# A minibinder against a Hymenobacter DUF2314 domain-containing protein

A lone tryptophan, set on a strand beside a glutamate, was the most distinctive residue of the site on this target, a DUF2314 domain-containing protein from Hymenobacter. The binder had 86 residues. All structures were predicted, and the binding outcomes were computed from them, not measured.

Target sequence: MLLLLPIGCGPTDPPLTQAPPAEAVAPAPAATPARAVRPVFDVPALARLNIDQLRTALGPVAGPDTEPTAAERKEGIVEWAKQFKHDTTTLRVSYDVNTRQVIDFFITSAHGRATNYGPWLQLAHISPQDPRWSIEPFAMPGRPGVYLGVRVAPK

Starting binder: MKYDVIIAYQEGGKIHIEEVGPIEVDDLQEDDDDPPYIVFSESELSKFPDPLDLRQPAFLQYEDDDILIFLVRYKGRLYFIVLRKI

Structure prediction before any mutation:
């Protein structure tokens, strides 16, 4: 069902449309390892590389290895990602298409959710207290305190 | 298959959710050796508000009986694309 009105005019009020609802992300708990976890990706070392060097160091991407087309770049695409998998750990690496510089990493596992994101940081060889890193756990939509992975970026 | 679709992204310590609505989506790409992924067609992309760059593969991040969640990065944000099975 569709209102067929080309209505740009709100009432006398400013342009109206309510913003989409926003949910507060639960405060991250202290990242405490419940079990000893051996690192799978040395993210601090990888962050020094551009994406092409990183791919050489890590081997084949997991899944299709793509780049934006010239047309997509012309439309304004400047960021892309490649995914790598070792054991059950997935590392998604975002990069600038033009400079090839790495922007950030997203670490997760085959199970895809956890109430404690600390083991993902350990798998990425990142201390949760390291001030050199911006560490952002990503909550499952609609379930605060349940995480789908953790984003890390150099400050 | 037909899904109720939302997009979500995290910014400023808050999750922002936007409802896209029902979309007919082609089947997932399922390879034995790789995680499942999706590449949206142009007609599917046209139904999303503010164009997410869904032309790159979106890899499955979570699945249960009710929902699928994919991840894509666009214009400095990580987006979750949630497909709720109808």

Each mutant was built on the running best, initially the starting binder, and replaced it only if predicted to bind better. Mutations always refer to binder residues.

## The central strands and their neighbours

Gln61 to Asn with Ile67 to Glu was predicted to make the binder stickier toward the target. On binder strand 5, Gln61 had only grazed the target's Gln83, Phe106, Thr108 and Gly112, whereas the shorter Asn hydrogen-bonded to the backbone of target Leu148. Binder position 67 stayed at the fringe of target Met140. The new bond was the likelier cause, though untested alone, and both mutations were carried forward.

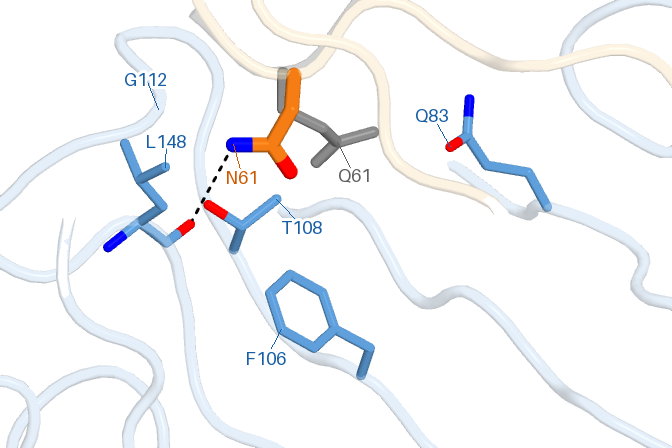
Gln61 to Asn near target Gln83, Phe106, Thr108, Gly112 and Leu148, with the old side chain gray, the new one orange and target residues blue. The close-ups each come from a single predicted structure, whose polar contacts are dashed; some don't hold up in repeat predictions, and the text doesn't count them.

Arg55 to Tyr with Phe59 to Lys was expected to leave the running best much the better binder. In a binder loop, Tyr55 offered only a neutral hydrogen bond where Arg had formed a salt bridge with target Glu75. On strand 5, Lys59 reached the backbone of target Ala62 but gave up the ring's contact with target Pro64. Either loss could have mattered, and the mutant was dropped.

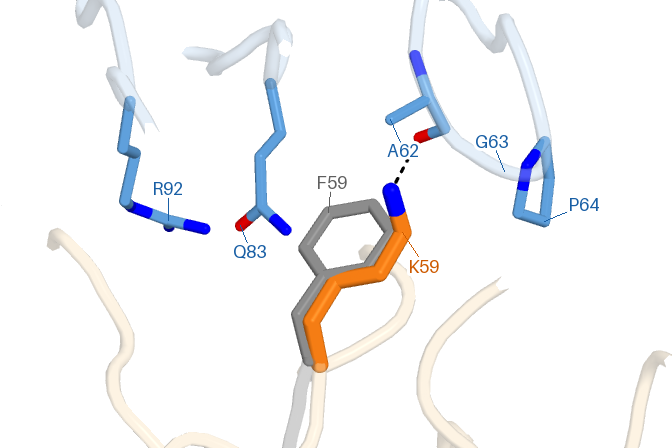
Phe59 to Lys near target Ala62, Pro64, Gln83 and Arg92.

Pro35 to Asn, Asn61 to Gln, Leu71 to Val and Leu78 to Ile were together predicted to roughly preserve affinity. Binder Asn35 added a hydrogen bond to target Lys85, and Gln61 bonded to target Thr108 and Leu148. On strand 6, however, the smaller Val71 lost Leu's contact with target Phe106 and its backbone bond to target Arg92. Gains and losses may have cancelled, and the set was not adopted.

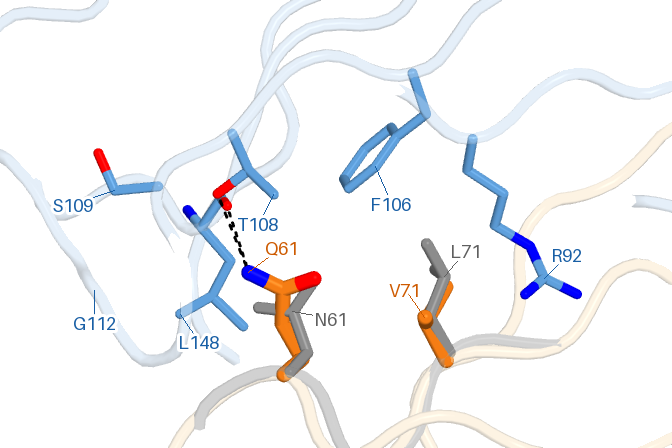
Asn61 to Gln and Leu71 to Val near target Arg92, Phe106, Thr108 and Leu148.

Carrying Ala8 to Ile and Phe80 to Met, the binder formed a far weaker predicted interaction. On strand 1, Ile8 merely kept Ala's contact with target Pro141. On strand 7, Met80 still met the target's Phe138, Pro141 and Leu148 but no longer Phe106. A flexible chain probably filled this aromatic patch less well than a ring, although the extra bulk at binder position 8 may have contributed. Neither mutation was kept.

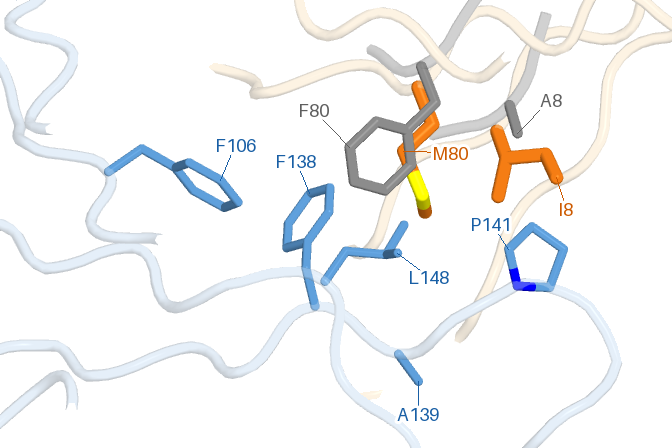
Phe80 to Met and Ala8 to Ile near target Phe106, Phe138, Pro141 and Leu148.

In the modelled complex, the mutant with just Pro35 to Asn and Leu78 to Ile bound more favorably and became the running best. On strand 4, Pro35 had touched only target Ala62, while Asn also reached target Gly63 and hydrogen-bonded to Lys85. Binder Ile78 kept Leu's partners, the target's Phe106, Phe138 and Arg151. Since this pair had only tied when accompanied by Gln61 and Val71, at least one of those two had apparently been a cost.

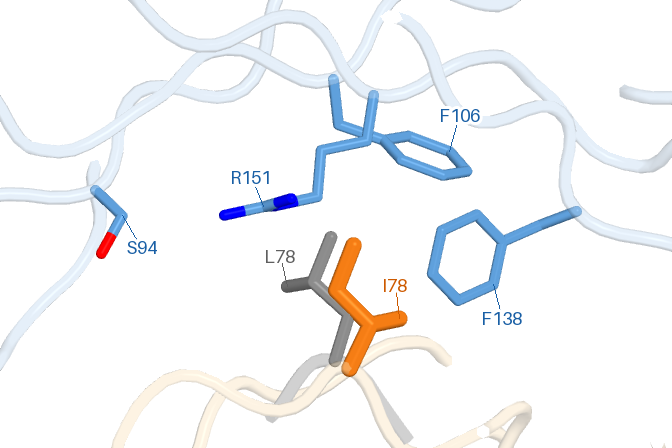
Leu78 to Ile near target Ser94, Phe106, Phe138 and Arg151.

## The target's N-terminal stretch and the adjoining sheet

With Ile15 to Leu, His16 to Tyr, Pro51 to Asp and Tyr79 to Leu, predicted target engagement improved. On binder strand 2, Ile15 had rested against target Ala139. Leu instead met target Val25 and Pro141 and made a main-chain hydrogen bond with target Glu23. Binder Tyr16 lay against target Ala19 and Ala22, where His had made no lasting contact. Binder positions 51 and 79 stayed clear, so a hold on the target's N-terminal stretch was the plausible gain. All four mutations were carried forward.

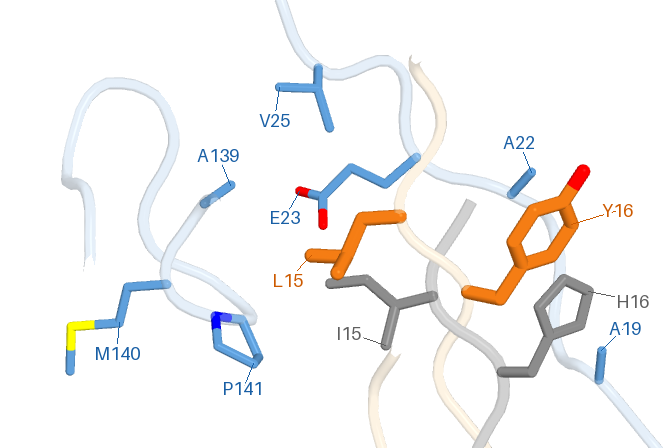
Ile15 to Leu and His16 to Tyr near target Ala19, Ala22, Glu23, Val25, Ala139 and Pro141.

Tyr9 to Trp with Asn61 to Leu rendered the binder less sticky in the prediction. On strand 1, Trp9 lost Tyr's contact with target Leu16. Binder Asn61 had by now been bonding to target Arg92 and the backbones of Gly112 and Leu148. Leu found nonpolar contacts with target Phe106, Thr108 and Leu148, but these seemed a poor exchange for hydrogen bonds. The mutant was set aside.

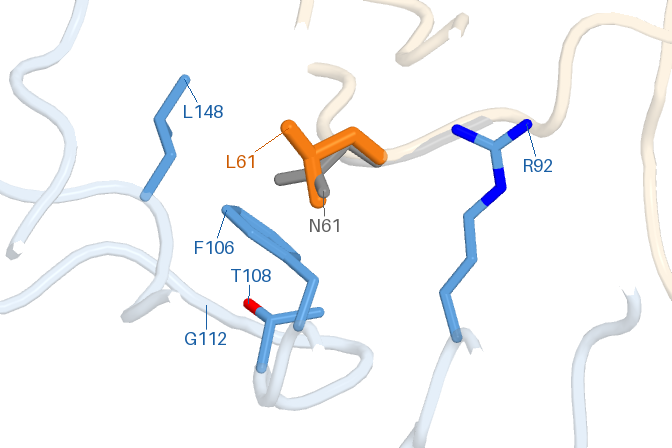
Asn61 to Leu near target Arg92, Phe106, Thr108, Gly112 and Leu148.

Leu15 to Glu, Asn61 to Ser, Arg73 to Lys and Arg77 to Lys left the running best far ahead in predicted binding. Binder Glu15 lost target Glu23 and Val25, and Ser61 appeared too short to keep Asn's hydrogen bonds. On strand 6, Lys73 retained salt bridges to target Glu79 and Asp104 but lost Ser94, while binder position 77 was peripheral. The binder also moved on the target, which obscured individual effects. The set was discarded.

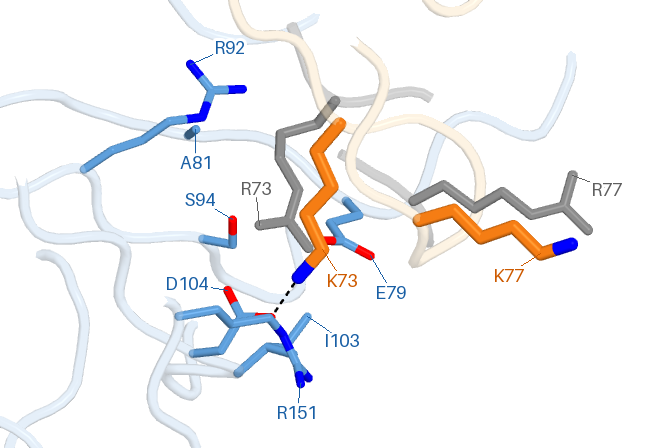
Arg73 to Lys and Arg77 to Lys, shown with target Glu79, Ser94, Asp104 and Arg151.

Glu11 to Ile with Glu63 to Gln was predicted to leave affinity about unchanged. Neither binder glutamate, on strands 1 and 5, had engaged the target, and Ile11 only brushed target Asp13. Binder Arg55 lost its links to target Glu72 and Trp80 without an evident net penalty. The running best stood.

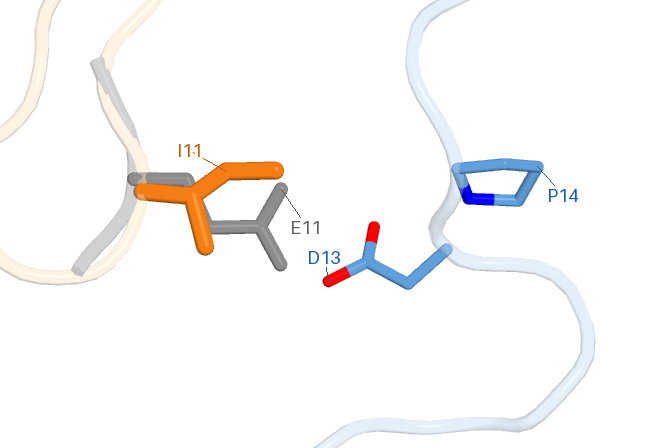
Glu11 to Ile near target Asp13 and Pro14.

Carrying Leu15 to Asn and Phe59 to Ser, the binder had a much weaker computed interaction. Binder Asn15 gave up target Glu23, Val25 and Pro141. Ser59 hardly reached target Gln83 and Arg92 and lost Pro64, all of which the ring had covered. The binder shifted, plausibly because two nonpolar supports had become small polar groups, and the mutant was dropped.

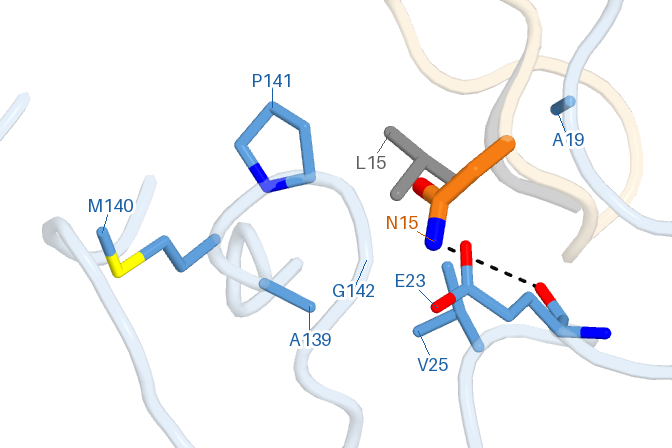
Leu15 to Asn near target Glu23, Val25, Ala139 and Pro141.

## Around the target's Trp80 and Phe138

In the models, the mutant combining Tyr9 to Gln, Arg55 to Phe, Leu60 to Met and Ile69 to Phe bound far less favorably. It could not be placed reliably on the target, so its new contacts were unknown. Binder Arg55 had paired with target Glu72 and Glu75, which an uncharged ring could not do. Binder Ile69 had fitted against target Met140 and Leu148, Tyr9 had touched target Leu16, and Leu60's backbone had bonded to target Arg92. No single cause could be assigned, and nothing was kept.

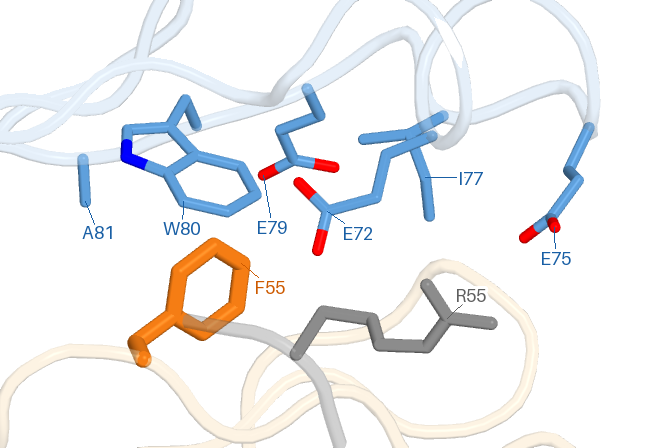
Arg55 to Phe, with the mutant overlaid on the earlier design's pose, near target Glu72, Glu75 and Trp80.

With Ile7 to Gln, Gln10 to Leu, Asp50 to Glu and Pro57 to Ser, predicted engagement fell sharply. This mutant also lacked a dependable placement and was discarded. On strand 1, Gln10 had hydrogen-bonded to the backbones of target Pro137 and Ala139, which a Leu side chain could not do. Binder Pro57 had sat against target Pro64. Binder positions 7 and 50 had been out of contact, though they could have affected the fold.

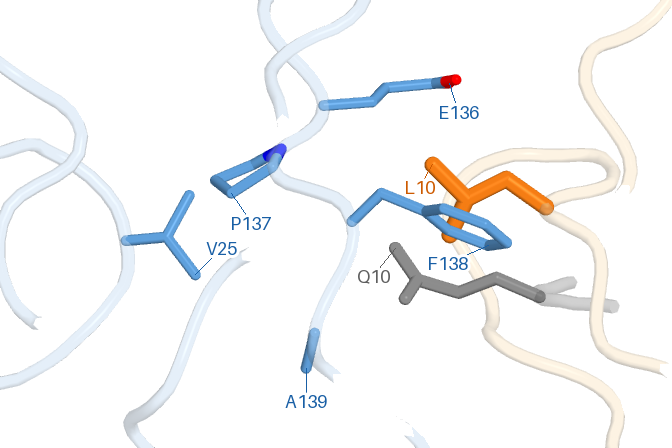
Gln10 to Leu near target Glu136, Pro137, Phe138 and Ala139.

Pro49 to Tyr, Phe59 to Ala, Leu71 to Glu and Arg73 to Lys were predicted to make the binder much less sticky. Binder Tyr49 gained target Pro15 and Leu16, Glu71 formed a salt bridge with target Arg92, and Lys73 kept its acidic partners. But Ala59 lost target Pro64 and the binder moved. Removing the ring and placing a charge against target Phe106 may have outweighed the gains. The set was not adopted.

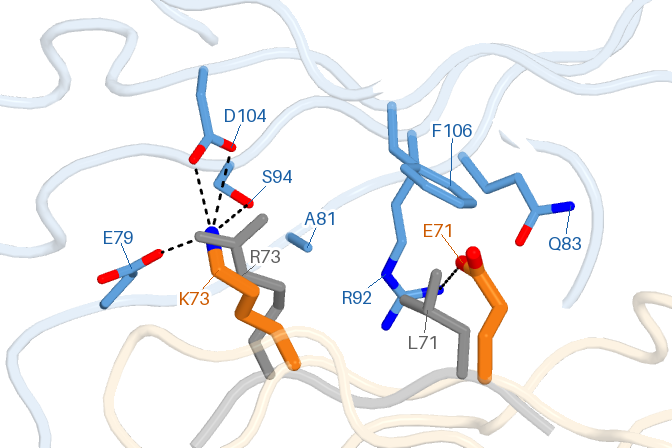
Arg73 to Lys and Leu71 to Glu near target Glu79, Arg92, Ser94, Asp104 and Phe106.

## Binder loops and the rim of the site

Asp33 to Leu with Arg77 to Lys was expected to roughly match the running best, which stayed in place. Binder loop position 33 made no lasting contact either way, and on strand 7, Lys77 lost only a glancing touch with target Pro14. Although the binder shifted, the tie suggested that Lys77 had not driven the earlier decline.

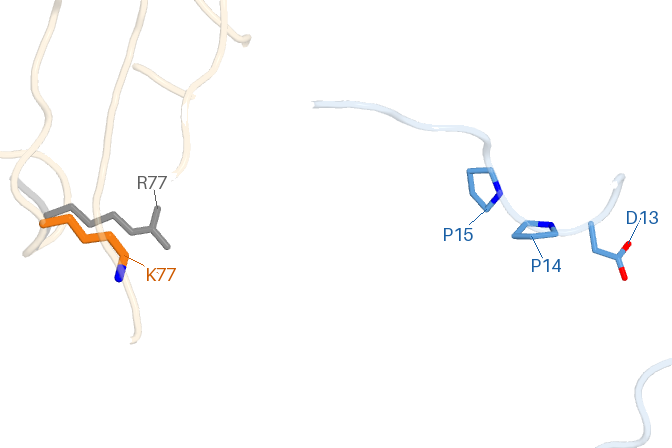
Arg77 to Lys, shown with target Asp13, Pro14 and Pro15.

Gln56 to His with Val82 to Pro was predicted to reduce affinity greatly. No trustworthy arrangement of the complex emerged. Binder loop residue Gln56 had lain against target Trp80 and bonded to the backbone of Ala81, a fit His might not reproduce. Binder Val82 had scarcely reached target Pro141, but proline lacks a backbone NH and could have disrupted strand 7. Both were dropped.

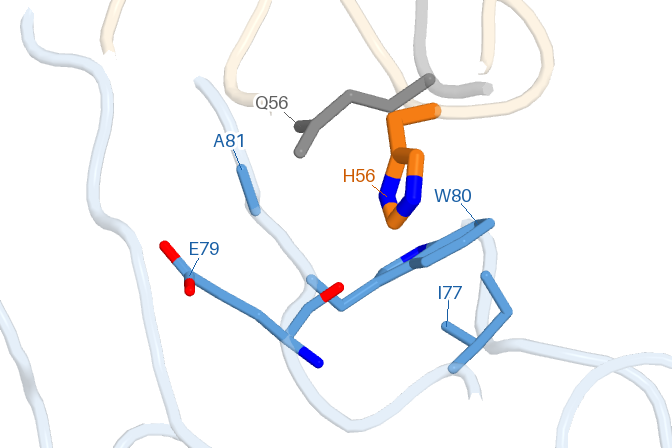
Gln56 to His near target Ile77, Glu79, Trp80 and Ala81.

Carrying Ala8 to Arg, Tyr9 to Phe, Leu60 to Ile and Glu67 to Tyr, the binder formed a far weaker modelled interaction. Binder Arg8 still touched target Pro141, Phe9 traded target Leu16 for Leu4, Ile60 lost the backbone bond to target Arg92, and Tyr67 made no lasting contact. The binder moved, and its Gln10 lost target Pro137, Phe138 and Ala139. As with Ile earlier, bulk at binder position 8 may have crowded this edge. The mutant was set aside.

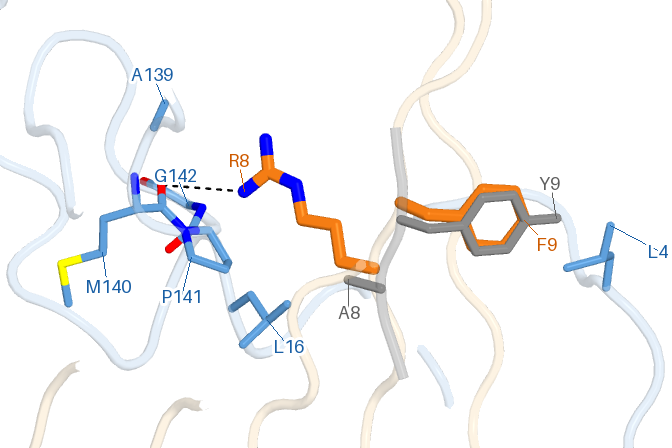
Ala8 to Arg and Tyr9 to Phe, with the old binder overlaid on the new pose, near target Leu4, Leu16 and Pro141.

In the modelled complex, the mutant with Asp51 to Glu, Leu52 to Arg, Leu60 to Gln and Arg77 to Tyr bound less favorably. Binder loop residue Arg52 only skimmed target Glu75 and Ile77, Glu51 and Tyr77 made no lasting contact, and Gln60 lost the backbone bond to target Arg92. The binder shifted, and these marginal contacts did not clearly explain the result. None was kept.

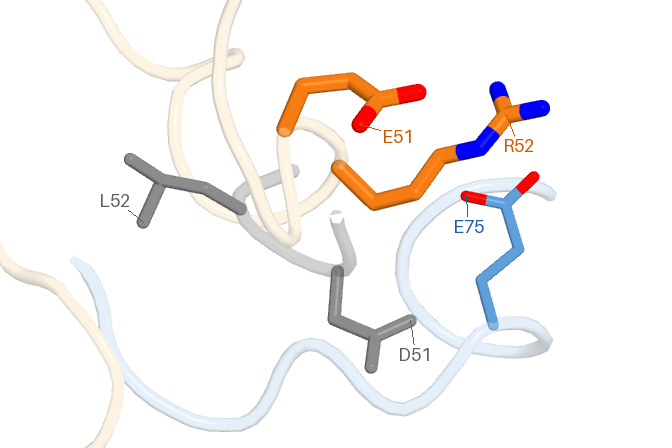
Leu52 to Arg and Asp51 to Glu, with the old binder overlaid on the new pose, shown with target Glu75.

With Asn35 to Asp and Leu60 to Ala, predicted engagement was reduced. Binder Asp35 formed a salt bridge with target Lys85 but lost Ala62 and Gly63. Binder Ala60 kept its backbone bond, while neighbouring Phe59 lost target Arg92. Every mutant replacing Leu60 had fared worse whether that bond survived or not, so its side chain may have supported the binder's own structure. This pair was dropped too.

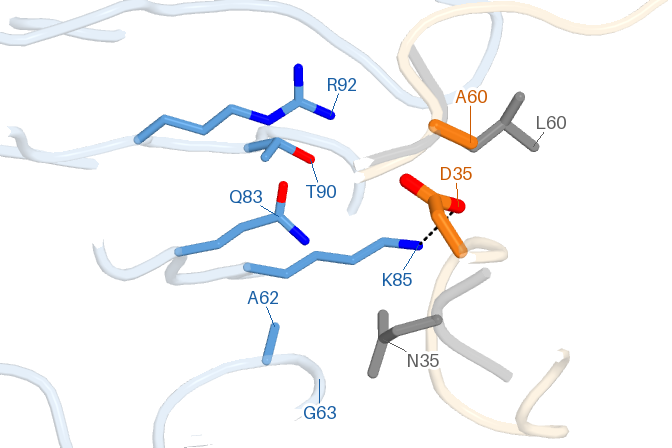
Asn35 to Asp and Leu60 to Ala near target Ala62, Gly63, Lys85 and Arg92.

## The final interface

The overall best design carried Leu15, Tyr16, Asn35, Asp51, Asn61, Glu67, Ile78 and Leu79. It was predicted to bind far better than the starting binder, with a confidently modelled interface.

Final binder: MKYDVIIAYQEGGKLYIEEVGPIEVDDLQEDDDDNPYIVFSESELSKFPDDLDLRQPAFLNYEDDDELIFLVRYKGRILFIVLRKI

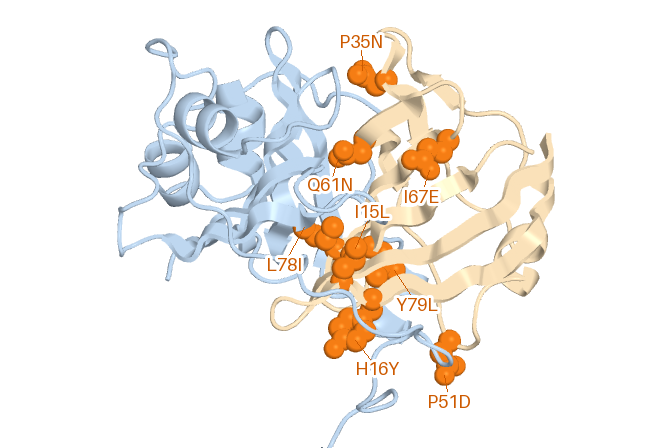
The final complex, with the target pale blue, the binder pale orange and side chains that differ from the start as orange spheres.

Because mutations came in groups, individual preferences remained inferences. The predictions favored a nonpolar centre, with binder Ile69, Leu71, Ile78 and an aromatic Phe80 covering the target's Phe106, Phe138, Met140 and Leu148. They also favored a ring at binder position 59 against target Pro64, and Leu15 and Tyr16 along the target's N-terminal stretch.

Around that centre, the favored designs placed neutral amides at binder positions 10, 35, 56 and 61, largely to hydrogen-bond with the target's backbone and with its Lys85 and Arg92. Binder Arg55 faced target Glu72 and Glu75, and binder Arg73 faced target Glu79 and Asp104.

The predictions argued against bulk at binder position 8, polar residues at 15, loss of the rings at 59 and 80, replacement of Leu60 and proline within strand 7. New salt bridges did not rescue mutants that gave up close packing, while the tested changes at binder positions 11, 33 and 63, and Lys at 77, made little predicted difference.